The target, a eukaryotic 6-phosphogluconate dehydrogenase NADP-binding domain-containing protein: MAPTRIGLAGLAVMGQNLALNVAEKDFPISVYNWTTSKVDETIERAKLERNLPVYGFHDPASFVNSVQKPRVIIMLVKAGSPVDQTIATLSAYMEKGDCIMDGGNE

The starting design, an 89-residue minibinder: EDLYKLPDLDEKILIIRPEMKNGELKVKKVEGVKNEKARKRLIEVFNKIFTEEERKELEKDGPEALFRIAETFILRRPEIKKILQGKKV

Co-folded model of the target and the binder:
């Protein structure tokens, strides 16, 4: 997989829209979601919108490994347990110098 | 507590919860940096690297602000490190 500069975890409506907006600026972006059908939805939207450079991943290891070090991963998940679970899941594959940006409940 | 002992961005996984409020970029949480003075310094650095106009735009952007902050963090990481070390940029 080609390395990207930024990853995005969390693909509810706002996450999907952000990923597509970023890719529309010719900035390749890696995307991941716990519910993998949301990844498939995002990729399909990217294809329909002029084949935008959105790279979808179904597992967290492949997702993190696709993002160039030192990594920045944006997280857009529901507050509470999903935030903690997402951080724990992604942190298992991340290293010192990497960063998660928690965007809160949007 | 030593004002010259600044956090090393490469030392831990950083978890940053940015929030734009009342024209200021706030960082509500910085996990991986336990020293309160170092945490406050990191927040100051994030607020310093954006101009007043950029902060106003970020307040309006919603999720797009997260991308712009992330992009700034990547592109200006050497500058951020210098500011954290007490060096001029």
């Amino acid at each position: 997989m080609a390395p990207t500069r930024i990853g995005l975890a969390g693909l509810a409506v706002m996450g999907q829209n952000l990923a597509l907006n970023v890719a529309e600026k010719d900035f390749p972006i890696s995307v991941y979601n716990w519910t993998t059908s949301k990844v498939d939805e995002t990729i399909e939207r990217a294809k329909l919108e002029r084949n935008l450079p959105v790279y979808g991943f179904h597992d967290p290891a492949s997702f993190v490994n696709s993002v160039q070090k030192p990594r920045v991963i944006i997280m857009l998940v529901k507050a509470g347990s999903p935030v903690d679970q997402t951080i724990a899941t992604l942190s298992a594959y991340m290293e010192k110098g990497d960063c998660i940006m928690d965007g809160g409940n949007e | 507590e030593d004002l010259y002992k600044l956090p090393d961005l490469d030392e831990k996984i950083l978890i940053i919860r940015p929030e734009m409020k009342n024209g200021e970029l706030k960082v509500k949480k910085v996990e991986g940096v336990k020293n309160e003075k170092a945490r406050k310094r990191l927040i100051e650095v994030f607020n310093k690297i954006f101009t007043e106009e950029e902060r106003k735009e970020l307040e309006k952007d919603g999720p797009e602000a997260l991308f712009r902050i992330a992009e700034t963090f990547i592109l200006r990481r050497p500058e951020i490190k210098k500011i954290l070390q007490g060096k001029k940029v």

The site combined a target strand around C99 to D102 with a largely hydrophobic surface including I6, V22, F27, V72 and I74. The binder's first strand paired with that target strand through backbone hydrogen bonds from L14 and I16. Its second helix laid L66, F67, A70, F73 and I74 against the hydrophobic surface. All structures and binding outcomes here were computed, and none was measured in an assay.

## Variant 1: L9F + A70Y

With L9F + A70Y, predicted affinity fell far below that of the starting design, and no reliable complex emerged. Binder L9 had been a loop residue without a consistent contact, while A70 had rested against target I74. Tyrosine may have been too bulky there, though the two mutations were not separated.

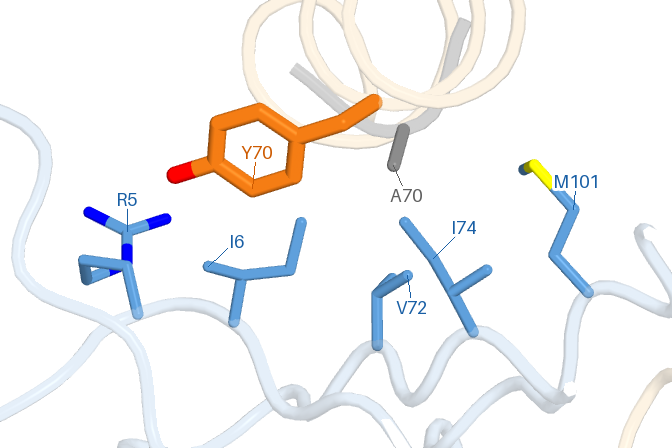
Binder A70Y near target R5, I6, V72, I74 and M101, with the old side chain gray, the new one orange and target residues blue. Dashes in these pictures mark polar contacts in a single prediction; the text counts only contacts that most of the models share.

## Variant 2: F67Y

F67Y ranked worse than the starting design. The helix residue F67 had touched target I6, V22 and F27, but tyrosine kept only V22. A new hydrogen bond from binder E64 to target N21 did not compensate. The added hydroxyl probably suited this nonpolar patch poorly.

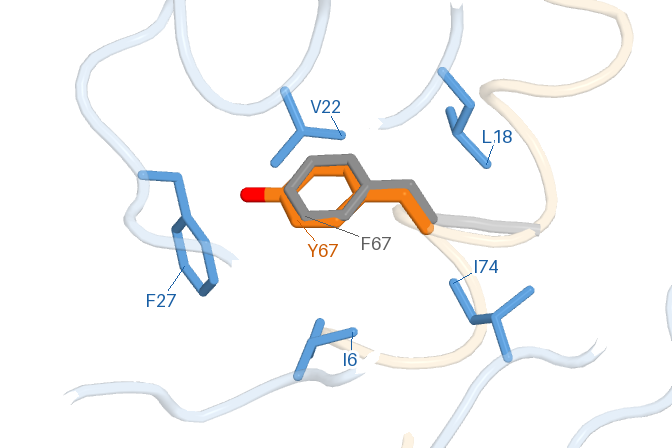
Binder F67Y with target I6, L18, V22, F27 and I74.

## Variant 3: I16L + F67L

I16L + F67L was predicted to bind more weakly. On the binder strand, L16 kept isoleucine's contacts and added target M101. L67, however, lost target I6 and F27, and binder K12 lost its backbone hydrogen bond to target G97. Leucine's shorter reach at 67 was a plausible cause, but was not tested alone.

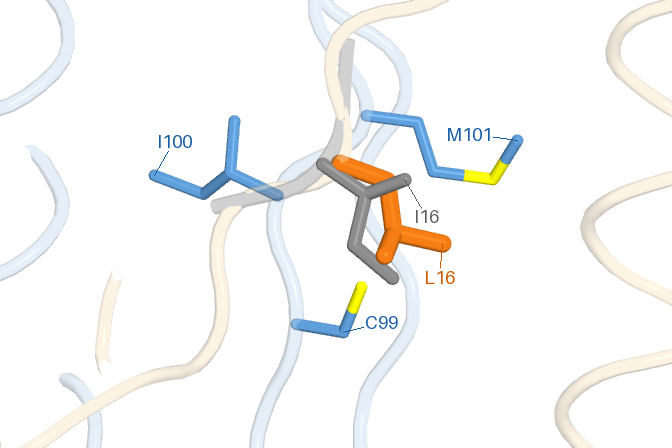
Binder I16L with target C99, I100 and M101.

## Variant 4: F67S + E71A

Computed binding went down with F67S + E71A. Binder S67 only grazed target L18, V22 and K25, while A71 settled against target F27. The binder shifted, separating its L66 from target I74 and its I74 from target V72, and bringing its R77 near the like-charged target R5. Serine was probably too small to hold the helix in place.

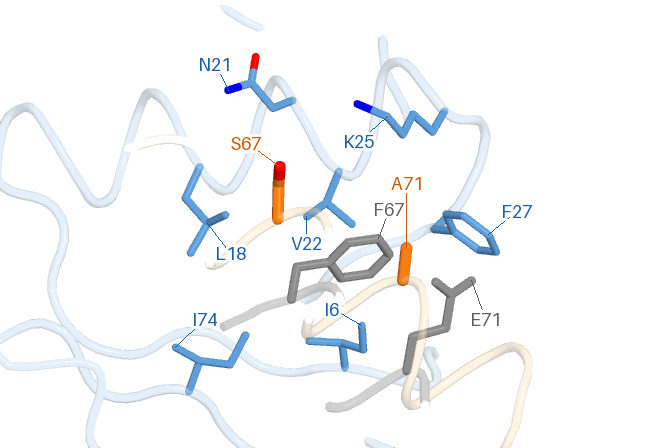
Binder F67S + E71A with target I6, L18, N21, V22, K25, F27 and I74.

## Variant 5: R77E

R77E left predicted affinity about the same and was not kept. Glutamate still lay against target P70, now joined by binder F73, but the hydrogen bonds from binder R77 and K12 to the backbone of target G97 disappeared. Neither those bonds nor the positive charge appeared essential.

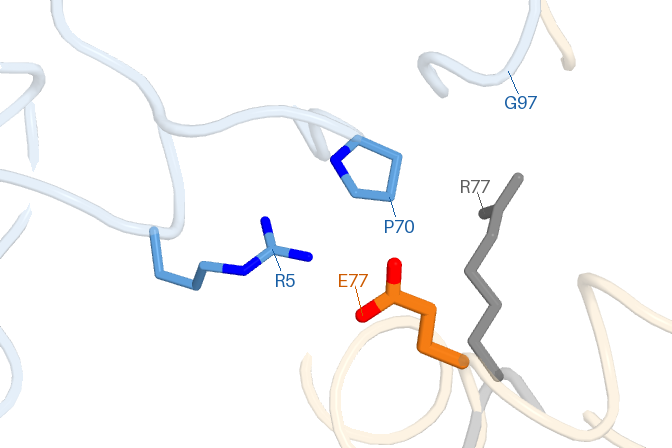
Binder R77E with target R5, P70 and G97.

## Variant 6: P18N + R77M

P18N + R77M ranked far worse, and its placement on the target was unresolved. Binder P18, on the strand, had only brushed target D102, and R77 had contacted target P70 and G97. The tolerance of R77E cast some suspicion on asparagine at 18, but the contacts did not explain the loss.

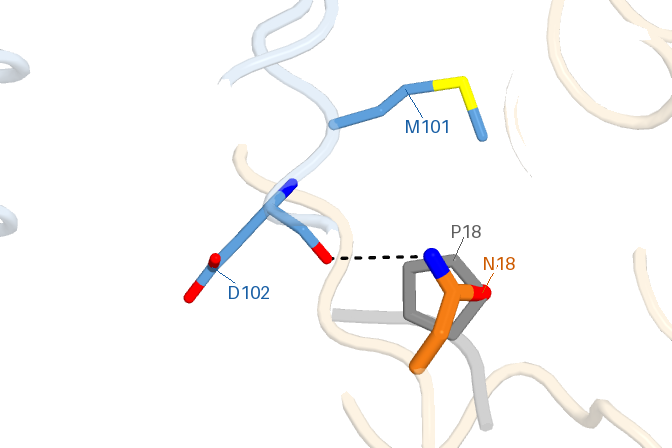
Binder P18N with target M101 and D102.

## Variant 7: A70T

A70T alone lowered predicted affinity sharply and gave no dependable binding mode. Alanine's methyl group had fitted against target I74. Threonine adds a branch and a hydroxyl and is less favorable in helices, so the result suggested a snug, nonpolar spot with little tolerance for change.

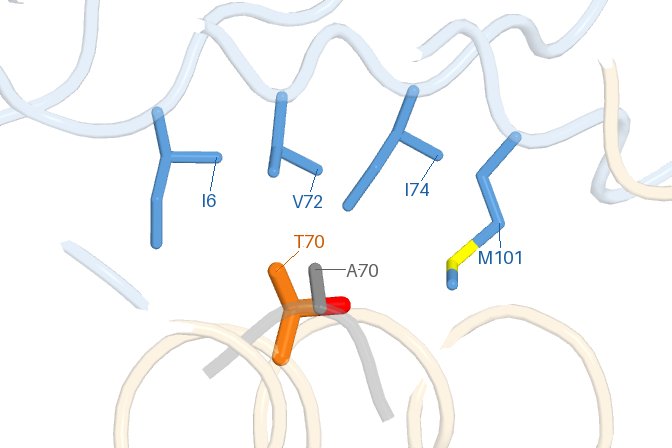
Binder A70T with target I6, V72, I74 and M101.

## Variant 8: K12E + P18F

Predicted affinity rose with K12E + P18F, which became the best design so far. Binder E12 kept the loop's backbone hydrogen bond to target G97. F18 lay against target M101 and formed a backbone hydrogen bond with target D102. Binder R17 gained a salt bridge to target D84 and F67 reached target I74, while binder I13 and L66 lost some packing.

Unlike proline, phenylalanine has a backbone NH, which may have extended the strand pairing. Glutamate may also have suited the nearby target K96, although no salt bridge appeared. Neither mutation could be credited alone.

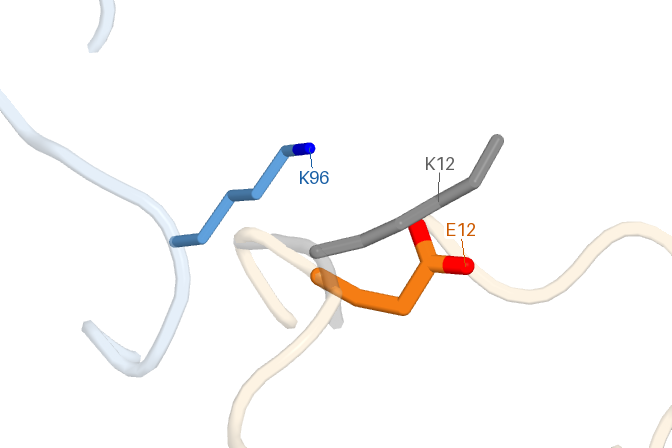
Binder K12E with target K96.

## Variant 9: I13V + A70L

I13V + A70L ranked far below the best design so far, with no trustworthy complex to inspect. Binder I13 had touched target M94 and E95, and A70 had touched target I74. Crowding by leucine would agree with the A70T result, though shortening I13 could have contributed.

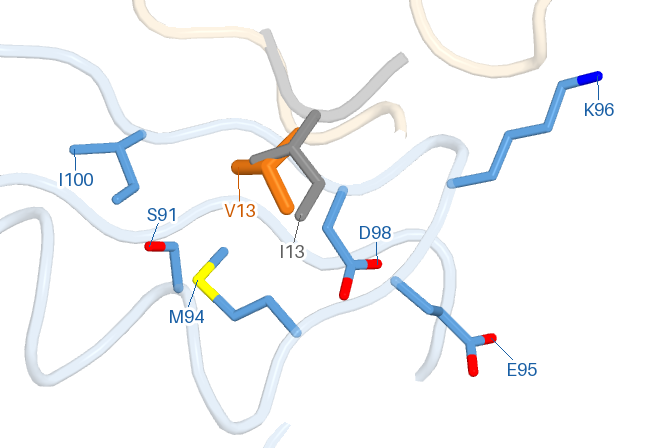
Binder I13V with target S91, M94, E95, K96, D98 and I100.

## Variant 10: L14I + E64L

Computed binding was essentially unchanged by L14I + E64L, and the pair was dropped. Binder I14 preserved leucine's backbone hydrogen bonds to target D98 and I100 and its packing against target C99. L64 gave up the salt bridge to target K25 and only skimmed target L18. Binder R17 also lost target D84, so neither salt bridge seemed indispensable.

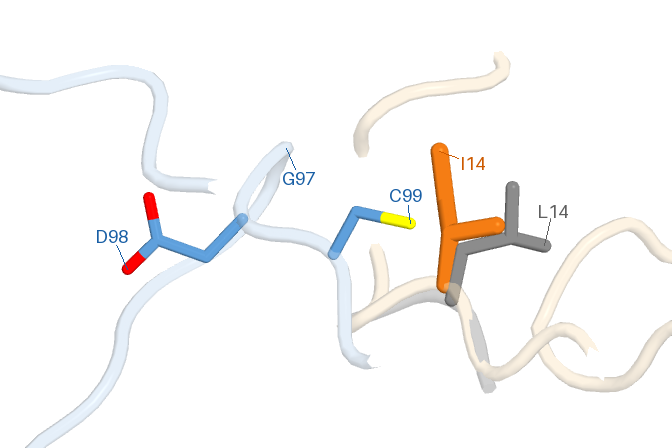
Binder L14I with target G97, D98 and C99.

## Variant 11: E64M

E64M ranked level with the best design so far and did not replace it. Methionine exchanged the salt bridge with target K25 for packing against target N21 and K25. Binder L66 and A70 gained contacts while F67 lost target I74, in what looked like an even trade.

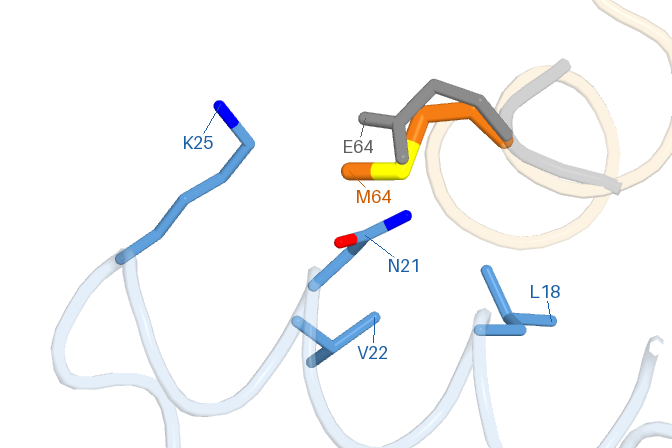
Binder E64M with target L18, N21, V22 and K25.

## Variant 12: I16Q

I16Q was predicted to bind far more weakly and could not be placed reliably. Binder I16 had packed against target C99 and hydrogen-bonded to the backbone of target I100 and D102. Glutamine could in principle make the same backbone bonds, so the likelier problem was a polar side chain in the hydrophobic middle of the interface.

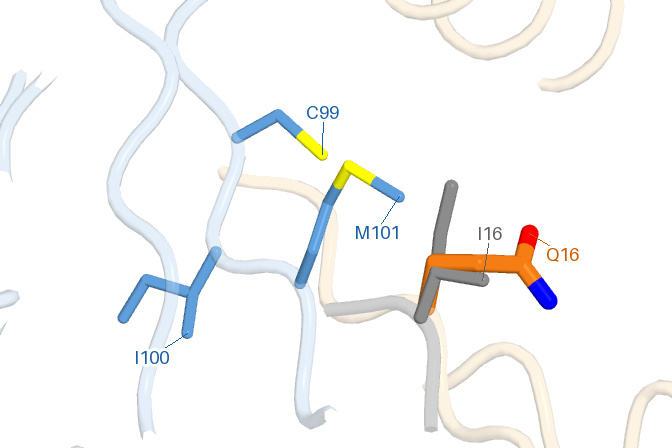
Binder I16Q with target C99, I100 and M101.

## Variant 13: E64M + F73Y

E64M + F73Y was predicted to bind more tightly and became the best design so far, retaining K12E + P18F. Binder M64 lay against target L18 and N21, and Y73 kept phenylalanine's contacts with target V72, C99 and M101. Binder I15 gained target I100, while L14 lost target C99.

Because E64M alone had made no difference, the gain pointed to F73Y or to the combination. No new hydrogen bond explained a benefit from the hydroxyl.

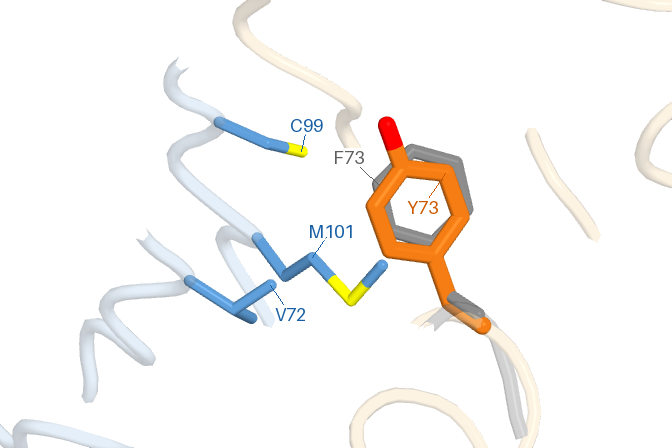
Binder F73Y with target V72, C99 and M101.

## Variant 14: F67V + A70G

Predicted affinity was far lower for F67V + A70G, whose position on the target remained uncertain. Binder F67 had spanned target I6, V22, F27 and I74, with A70 also against target I74. Both mutations removed hydrophobic surface and introduced residues less suited to a helix, so either could have been responsible.

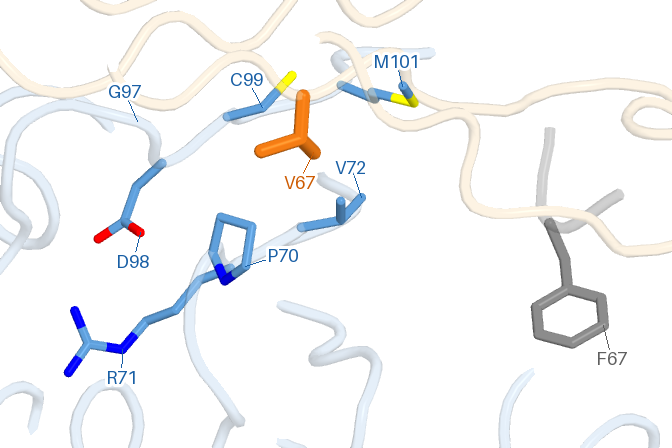
Binder F67V, with the variant overlaid on the earlier design's pose, and target P70, R71, V72, G97, D98, C99 and M101.

## Variant 15: I13R + Y73V

Computed binding went down steeply with I13R + Y73V. Binder R13 kept target M94, lost E95, and both touched target S91 and hydrogen-bonded to its backbone. V73 kept target V72 but no longer reached C99 or M101. Losing the ring probably left a gap over the target strand, although arginine's share in the result was unknown.

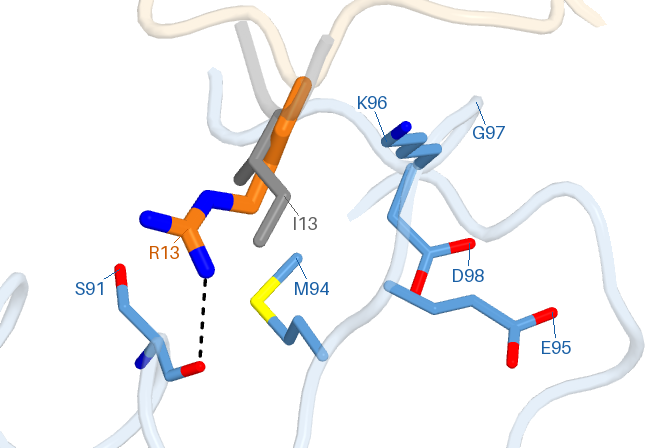
Binder I13R with target S91, M94, E95, K96, G97 and D98.

## Variant 16: L14E

L14E ranked far worse. Binder E14 retained the backbone hydrogen bonds to target D98 and I100 and even touched target C99, so the contacts offered little explanation. Its negative charge may have been repelled by target D98 or been costly to bury, problems that leucine and isoleucine would both avoid.

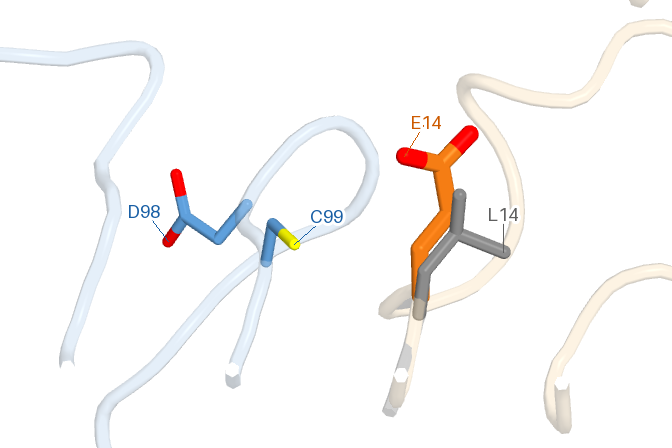
Binder L14E with target D98 and C99.

## Variant 17: E71R

Predicted affinity was higher with E71R, and the mutation was kept. Binder E71 had only grazed target I6 and F27, whereas arginine packed against F27, and binder P63 lost target L76. Arginine's long chain and flat, positively charged tip can lie well against an aromatic ring, which may explain the gain.

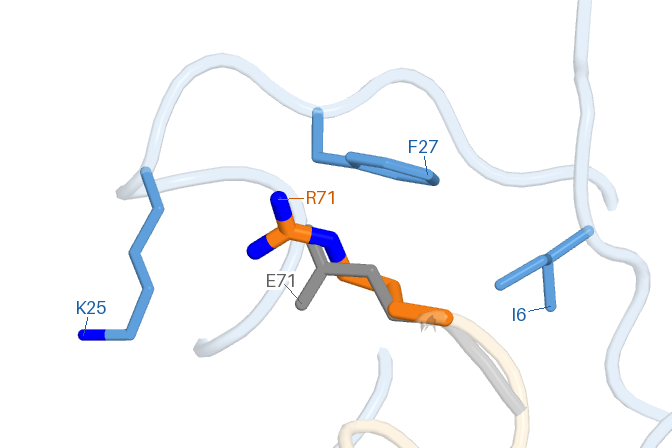
Binder E71R with target I6, K25 and F27.

## The final design

The best design overall carried K12E + P18F + E64M + F73Y + E71R. It ranked far better than the starting design, and its interface was predicted with confidence.

Its sequence: EDLYKLPDLDEEILIIRFEMKNGELKVKKVEGVKNEKARKRLIEVFNKIFTEEERKELEKDGPMALFRIARTYILRRPEIKKILQGKKV

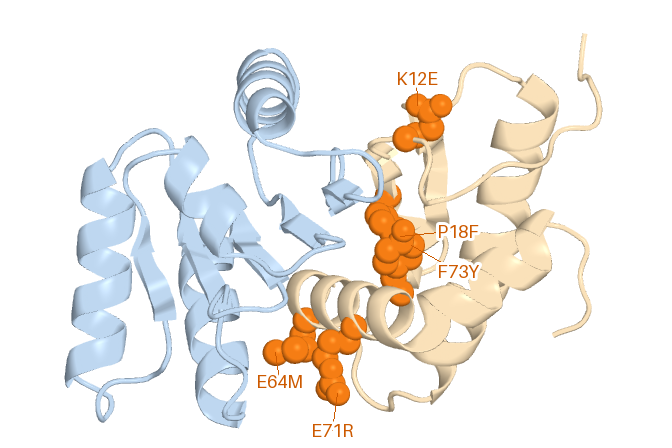
The whole final complex, with the target pale blue, the binder pale orange and side chains that differ from the start as orange spheres.

## What the predictions favored

The predictions favored a binder strand paired with target D98 to D102 through positions 14, 16 and 18. Position 14 suited leucine or isoleucine, and position 16 suited isoleucine. Phenylalanine at 18, introduced together with glutamate at 12, added a backbone hydrogen bond and covered target M101.

On the binder helix, they favored phenylalanine at 67 across target I6, V22, F27 and I74, and alanine at 70 against target I74. An aromatic ring at 73, preferably tyrosine alongside M64, covered target V72, C99 and M101, and arginine at 71 suited target F27. Binder positions 64 and 77 were more forgiving.

The clearest things to avoid were a negative charge at binder position 14, a polar side chain at 16, and replacement of F67 or A70. Every variant that altered either of those last two residues was predicted to bind more weakly, although most carried a second mutation.